Biochemist: We have two sequences. The target is a thioredoxin-like fold protein from Actinomycetota: MTSGSGDLGSAPLPPLCTDDHVRGPATGSAVIEYADFECPFCAALHLRLKDRPLHVAFRHFPVRSSHPRAWAAACAAEAAALQGKFWEMHDSLFGDQGRLEDPHLWARAAALGIDLERFDSDRRSDAVSERVRRDFQAGVRAGVVTTPTLFADAQMHAGRIDSATLDALALAERTAR

The starting minibinder is: MRESFAEVADRIRRRLLRNPARARRGLAVLREMVKLGMLSPALLAHFERELAKLPDGDDDDAR

The predicted pose of the binder on its target:
Amino acid sequence: MTSGSGDLGSAPLPPLCTDDHVRGPATGSAVIEYADFECPFCAALHLRLKDRPLHVAFRHFPVRSSHPRAWAAACAAEAAALQGKFWEMHDSLFGDQGRLEDPHLWARAAALGIDLERFDSDRRSDAVSERVRRDFQAGVRAGVVTTPTLFADAQMHAGRIDSATLDALALAERTAR
Amino acid sequence: MRESFAEVADRIRRRLLRNPARARRGLAVLREMVKLGMLSPALLAHFERELAKLPDGDDDDAR
Repeated sequence: MTSGSGDLGSAPLPPLCTDDHVRGPATGSAVIEYADFECPFCAALHLRLKDRPLHVAFRHFPVRSSHPRAWAAACAAEAAALQGKFWEMHDSLFGDQGRLEDPHLWARAAALGIDLERFDSDRRSDAVSERVRRDFQAGVRAGVVTTPTLFADAQMHAGRIDSATLDALALAERTAR
Repeated sequence: MRESFAEVADRIRRRLLRNPARARRGLAVLREMVKLGMLSPALLAHFERELAKLPDGDDDDAR
């Protein structure tokens, strides 16, 4: 059995899973992001990632003592995912981090045209909360202690992840093949 | 065999002892682990007492 010890600076890239939420070019290098929808640094990274040719997998790492609505926002994104709208909800949540209460989550779902009764049931379901818990558990095992954290090309990048870092990751991933 | 979550939490504690500027963020993660049933409240309380001897957050008068 492969050991998944996620020490900083030496951990191999965690593997992509078939049920990861991925976007970006399939030919781009894989980047795994652990993030929290209430974290301002995660919203900043979201804007920087949108413009780059990286194949990004998003994983939840909500920390409720710091971000009281982060868990509920993660569950809303997973509920939207069950109706094929993960990335649309993801972008909506990062676009306005000040409005994460239940009526705001309903309004976002309505704007995306998804079934609201199903959305409301799913975001409270055990299946959705288990997915969020699974992502958090994998994150702590991989060594995540702050958000955002990116794993790319056998390296862990945490906290300040600026444009120069992302440009280097895009170039390194292409040349490392 | 995989690390237990108690061993993961202890690894976090050891990093915080070596880098106290991150104590607030590390404690927040440990608290989330308790909420999820990954770590006992008694073990967290023990870690909190040890970590309370460290300097507080890096946004205070941290120099």

Where do they meet?

Structural biologist: The binder's first helix lies against target Val140 and Arg141 and the loop carrying Gly143 and Val145. Its second helix covers target Trp71, Phe136 and the loop from Phe61 to Ser66. All structures and outcomes here are computed predictions, not measurements.

Biochemist: Each variant is made from the running best and compared with it. What about binder phenylalanine 5 to alanine with alanine 28 to isoleucine?

Structural biologist: The pair is predicted to destabilize the complex severely. Phe5 originally rests on target Gln137, Val140 and Arg141, while Ala28 grazes Val63, Ser65 and Ser66. The variant has no reliable pose, so lost packing and crowding are both only possibilities.

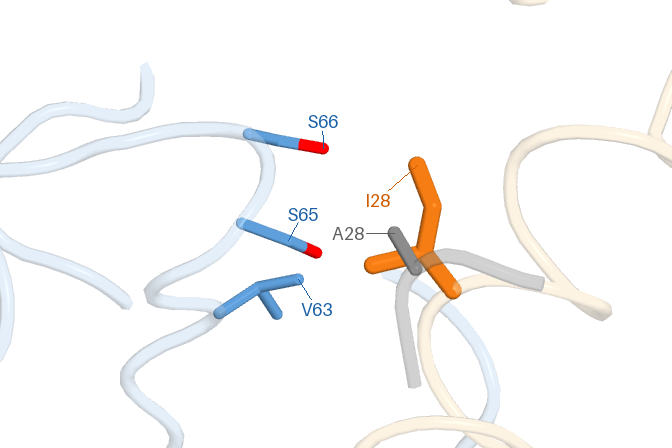
Alanine 28 to isoleucine near target Val63, Ser65 and Ser66, with the old side chain gray, the new orange and target residues blue. The close-ups each come from a single predicted structure, whose polar contacts are dashed; the text counts only contacts that most of the models share.

Biochemist: Glutamate 32 to aspartate with leucine 36 to valine?

Structural biologist: The modelled interaction gets much weaker. Asp32 keeps a hydrogen bond to the backbone of target Arg64 and adds bonds to Ser65, but loses the Arg64 salt bridge. Val36 still touches target Trp71 and Phe136, yet binder Phe5 and Met33 lose packing. The shorter side chains may shift the whole binder.

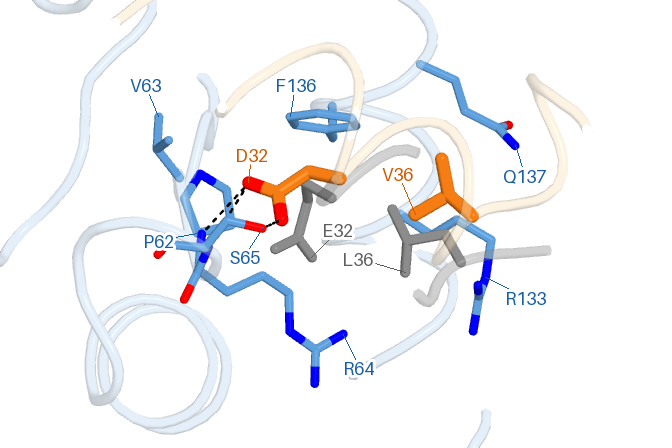
Glutamate 32 to aspartate and leucine 36 to valine, with target Arg64, Ser65 and Phe136.

Biochemist: Leucine 36 to tryptophan?

Structural biologist: That is predicted to be harmful. Trp36 retains target Trp71 and Phe136 and adds Arg133, but binder Lys35 leaves target Arg64. The large ring probably fits less well than leucine.

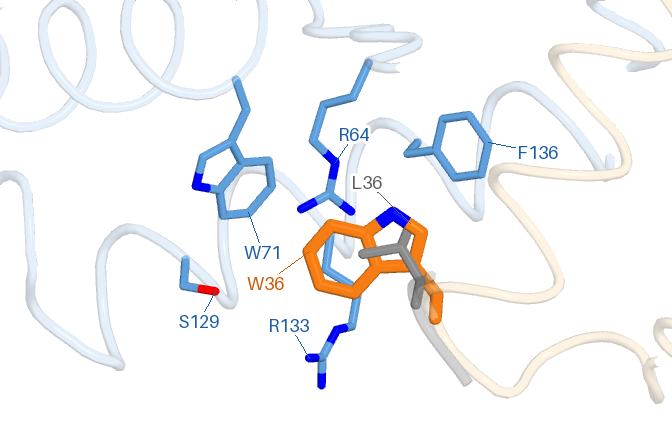
Leucine 36 to tryptophan beside target Trp71, Arg133 and Phe136.

Biochemist: Lysine 35 to isoleucine?

Structural biologist: The modelled interface improves, and this becomes the running best. Lys35 lies against target Arg64, which Ile35 only brushes. Removing a positive charge beside that arginine plausibly relieves repulsion.

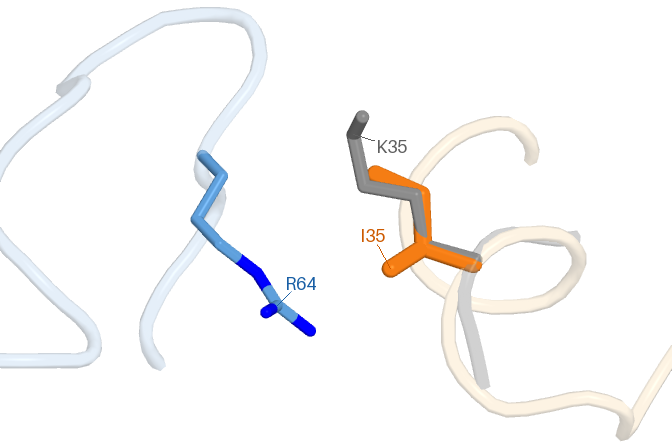
Lysine 35 to isoleucine next to target Arg64.

Biochemist: Glutamate 32 to asparagine?

Structural biologist: It is predicted to be harmless, without a gain, so Glu32 stays. Asn32 gives up the salt bridge but hydrogen-bonds to the backbone of target Pro62 and Arg64, and still lies against Val63 and Phe136. Bonds to the loop's backbone can apparently compensate for the charge.

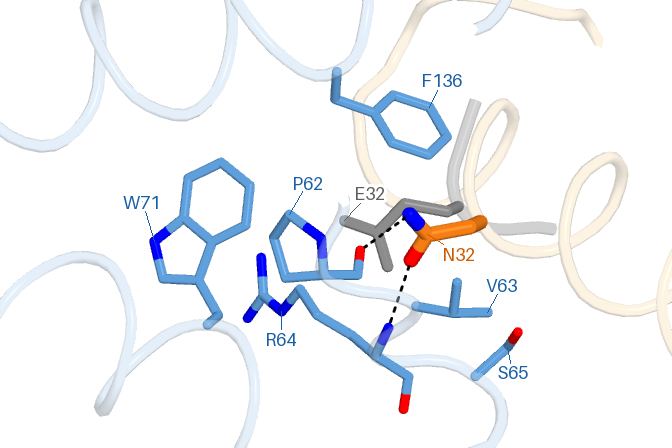
Glutamate 32 to asparagine, with target Pro62, Val63 and Arg64.

Biochemist: Methionine 38 to leucine?

Structural biologist: The modelled interaction is about the same, and Met38 remains. Both side chains cover target Phe136 and Gln137, so either hydrophobic shape seems adequate.

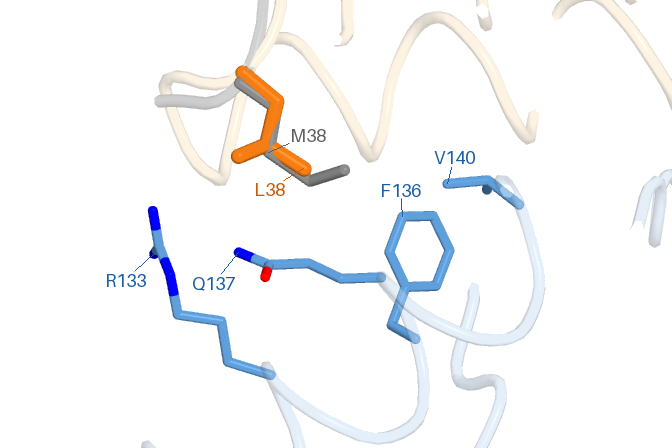
Methionine 38 to leucine against target Phe136 and Gln137.

Biochemist: Arginine 11 to methionine with aspartate 61 to serine?

Structural biologist: The modelled interface deteriorates. Arg11 hydrogen-bonds to the backbone of target Arg141, whereas Asp61 only skims Gly159 and Arg160. Neither replacement holds a contact. I suspect the lost hydrogen bond, though this pair cannot establish that.

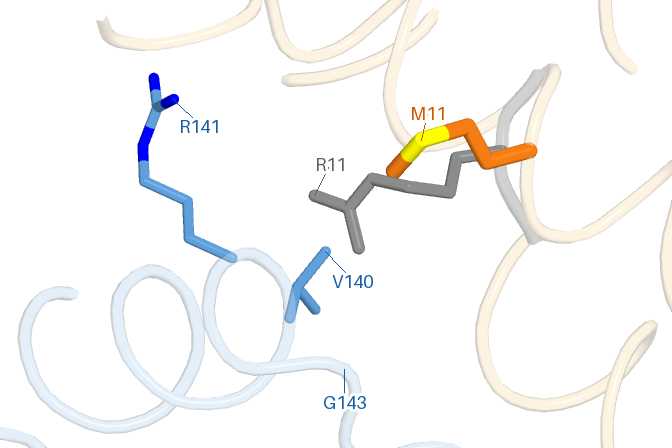
Arginine 11 to methionine near target Val140, Arg141 and Gly143.

Biochemist: Phenylalanine 5 to alanine with arginine 63 to isoleucine?

Structural biologist: Together they are predicted to be very harmful. Binder position 63 has no lasting contact either way, while Ala5 loses the ring's packing on target Gln137, Val140 and Arg141. Both variants containing Ala5 fare badly, suggesting that the ring is an anchor.

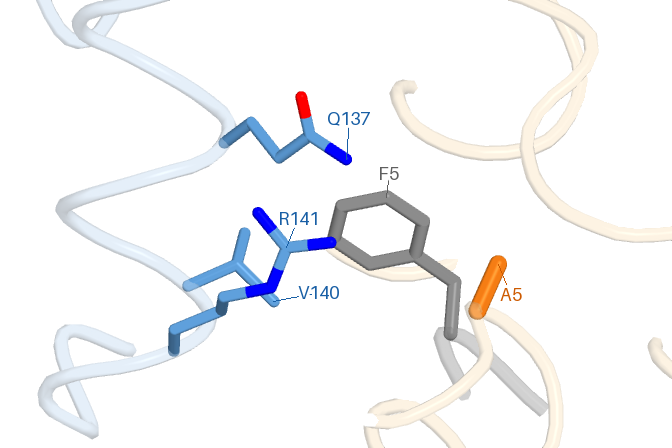
Phenylalanine 5 to alanine opposite target Gln137, Val140 and Arg141.

Biochemist: Aspartate 61 to histidine?

Structural biologist: The predicted stability hardly changes, so Asp61 stays. His61 loses the faint touch on target Gly159 and Arg160, which suggests this part of the binder's tail contributes little.

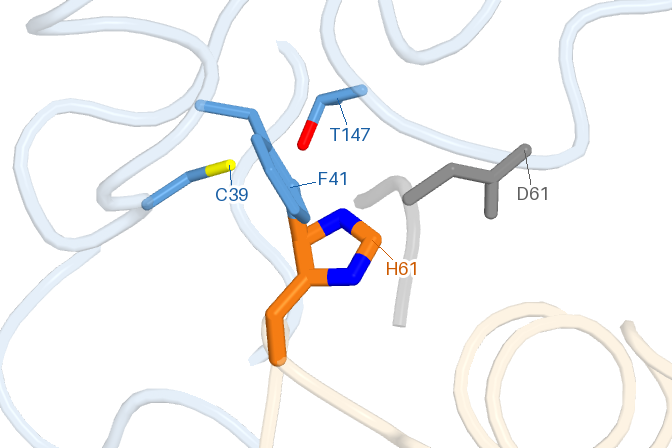
Aspartate 61 to histidine, the old binder laid onto the new pose, with target Cys39, Phe41 and Thr147.

Biochemist: Glutamate 32 to phenylalanine?

Structural biologist: This is predicted to destabilize the complex greatly, and no trustworthy pose emerges. A phenyl ring can make neither of glutamate's polar links to target Arg64, and its bulk may crowd the loop.

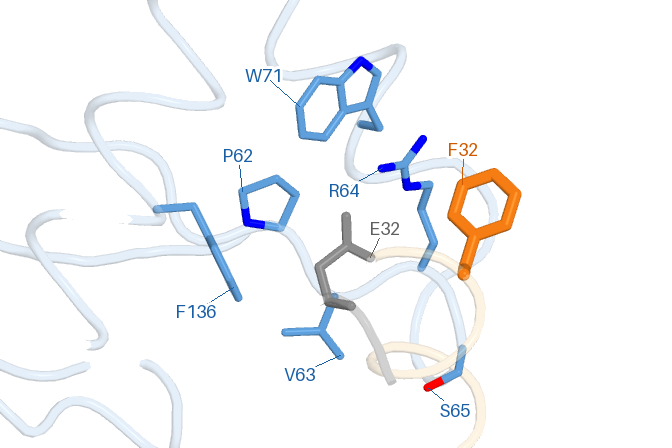
Glutamate 32 to phenylalanine, laid onto the earlier design's pose, with target Val63, Arg64 and Phe136.

Biochemist: Arginine 11 to valine?

Structural biologist: The modelled interaction gets weaker. Val11 touches target Gly6 and Leu8 but forfeits the hydrogen bond to the Arg141 backbone. Methionine loses it too, so a long hydrogen-bond donor seems to matter here.

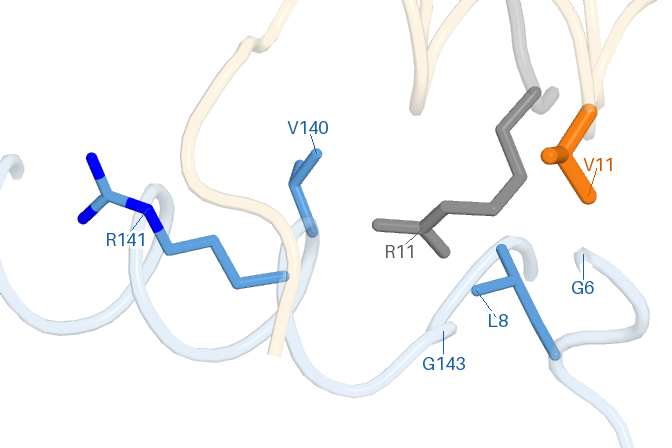
Arginine 11 to valine, with target Gly6, Leu8 and Arg141.

Biochemist: Arginine 25 to leucine with alanine 62 to phenylalanine?

Structural biologist: The modelled interface is no better or worse, and neither is kept. Leu25, like arginine, just grazes target Val145 and Thr146, and binder position 62 stays unengaged. The added hydrophobic groups apparently find little to cover.

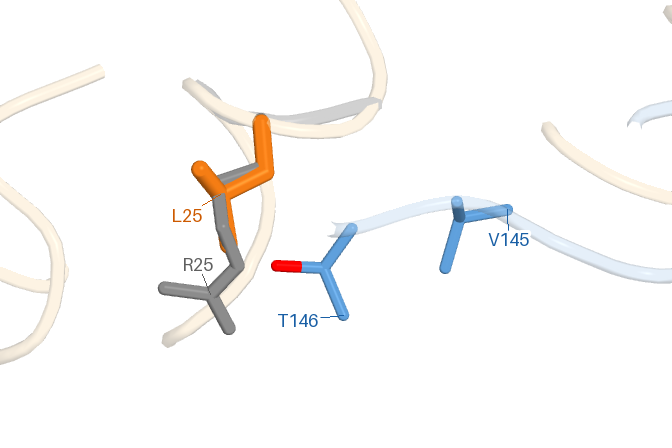
Arginine 25 to leucine near target Val145 and Thr146.

Biochemist: Arginine 22 to phenylalanine with histidine 46 to arginine?

Structural biologist: They are predicted to stabilize the complex, and both enter the running best. The contacts don't explain it: binder position 22 only brushes target Thr146 before and after, and position 46 never settles against the target. Neither mutation can be credited alone.

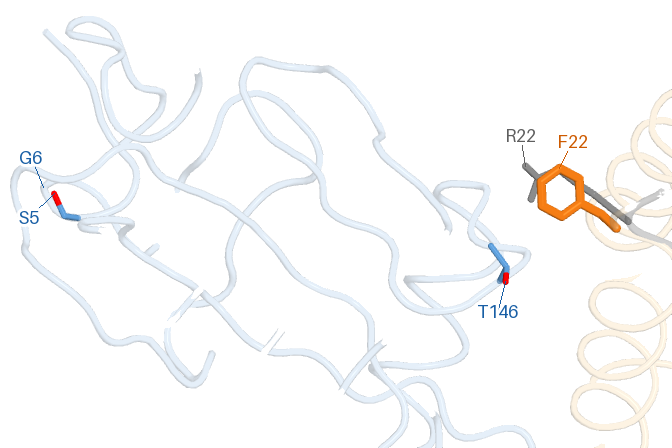
Arginine 22 to phenylalanine near target Ser5, Gly6 and Thr146.

Biochemist: Methionine 1 to arginine with arginine 15 to valine?

Structural biologist: The modelled interaction gets stronger, so both are carried forward. Binder position 1 has no stable contact either way. Position 15 trades a hydrogen bond to the backbone of target Gly143 for packing on Leu8, which binder Phe22 now also meets. That hydrophobic cluster may be the reason, although Arg1 could contribute.

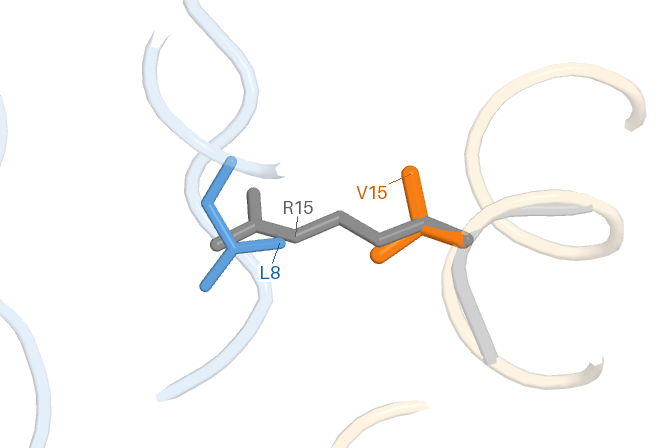
Arginine 15 to valine beside target Leu8, with the old binder laid onto the new pose.

Biochemist: Glutamate 32 to arginine with aspartate 61 to alanine?

Structural biologist: The modelled interface deteriorates sharply. Arg32 bonds to the backbone of target Pro62 but loses both links to Arg64, and brings like charge near it. Ala61 loses only a glancing contact, by now with target Phe41, so position 32 is the likelier cause.

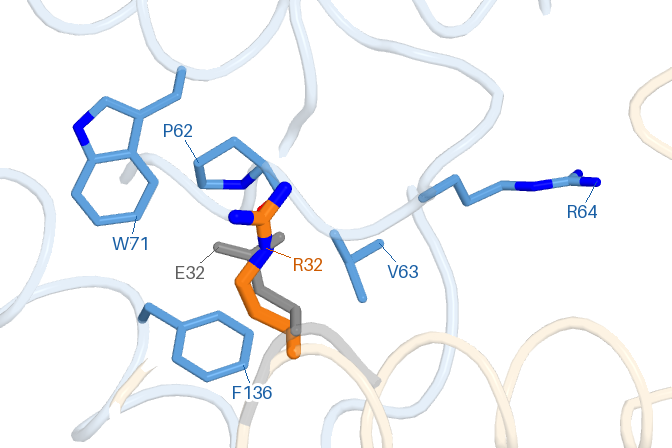
Glutamate 32 to arginine, with target Pro62, Arg64 and Phe136.

Biochemist: Arginine 25 to tyrosine?

Structural biologist: Predicted binding is essentially unchanged, and Arg25 stays. Arginine now rests on target Thr146. Tyrosine adds Val63, Ser66, His67 and a hydrogen bond to Thr147, so extra contacts need not bring a gain.

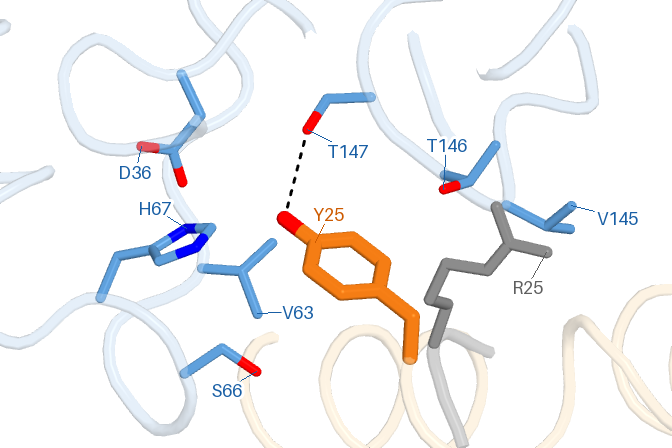
Arginine 25 to tyrosine among target Val63, Ser66, His67, Thr146 and Thr147.

Biochemist: Phenylalanine 22 to tryptophan with glutamate 32 to phenylalanine?

Structural biologist: The combination is predicted to be harmful. Trp22 keeps target Thr146 but leaves Leu8 for Val145 and Ala158. Phe32 fits against target Pro62, Val63, Arg64, Trp71 and Phe136, without glutamate's hydrogen bond or salt bridge. Its earlier result makes it suspect, but Trp22 may share the blame.

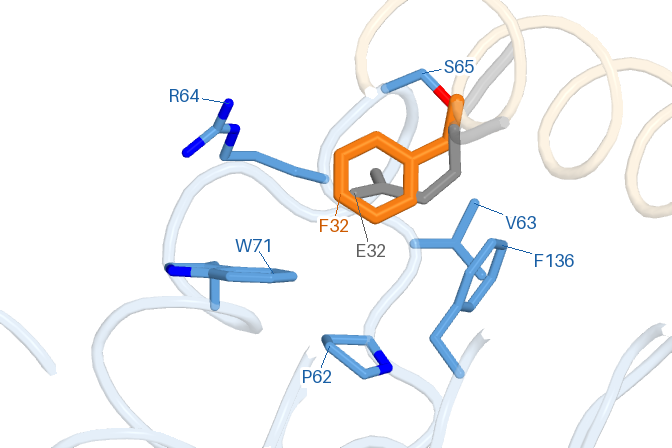
Glutamate 32 to phenylalanine among target Pro62, Val63, Arg64, Trp71 and Phe136.

Biochemist: Which design comes out best overall?

Structural biologist: The one carrying Arg1, Val15, Phe22, Ile35 and Arg46. It is predicted to form a far more stable complex than the start, with a confidently modelled interface. Its sequence is: RRESFAEVADRIRRVLLRNPAFARRGLAVLREMVILGMLSPALLARFERELAKLPDGDDDDAR

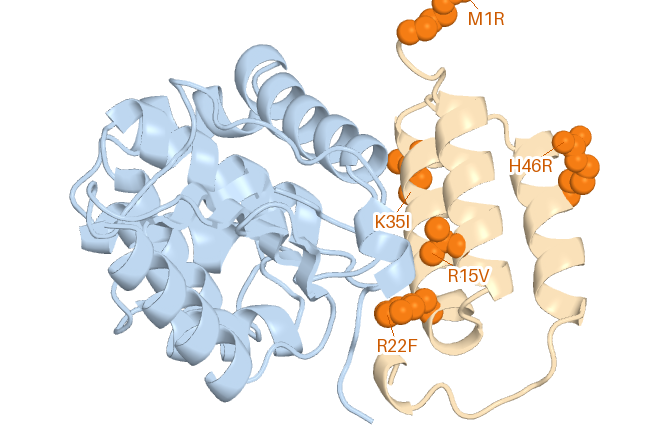
The final complex, target pale blue and binder pale orange, with side chains that differ from the start as orange spheres.

Biochemist: What does this target want from a binder?

Structural biologist: The predictions favor hydrophobic packing held by a few polar links. That means Phe5 over target Val140 and Arg141, and medium-sized hydrophobic residues around target Phe136: Val29, Met33, Leu36, and methionine or leucine at 38. Val15 and Phe22 beside target Leu8 also appear suitable, though each arrives with another mutation.

For polar links, they favor Arg11 reaching the target's Arg141 backbone, and glutamate or asparagine at 32 bonding to the Arg64 loop, with uncharged isoleucine at 35. Binder positions 25 and 61 look tolerant.

They disfavor shrinking Phe5, making position 11 hydrophobic, putting tryptophan at 36, shortening 32 and 36 together, and placing phenylalanine or, probably, arginine at 32.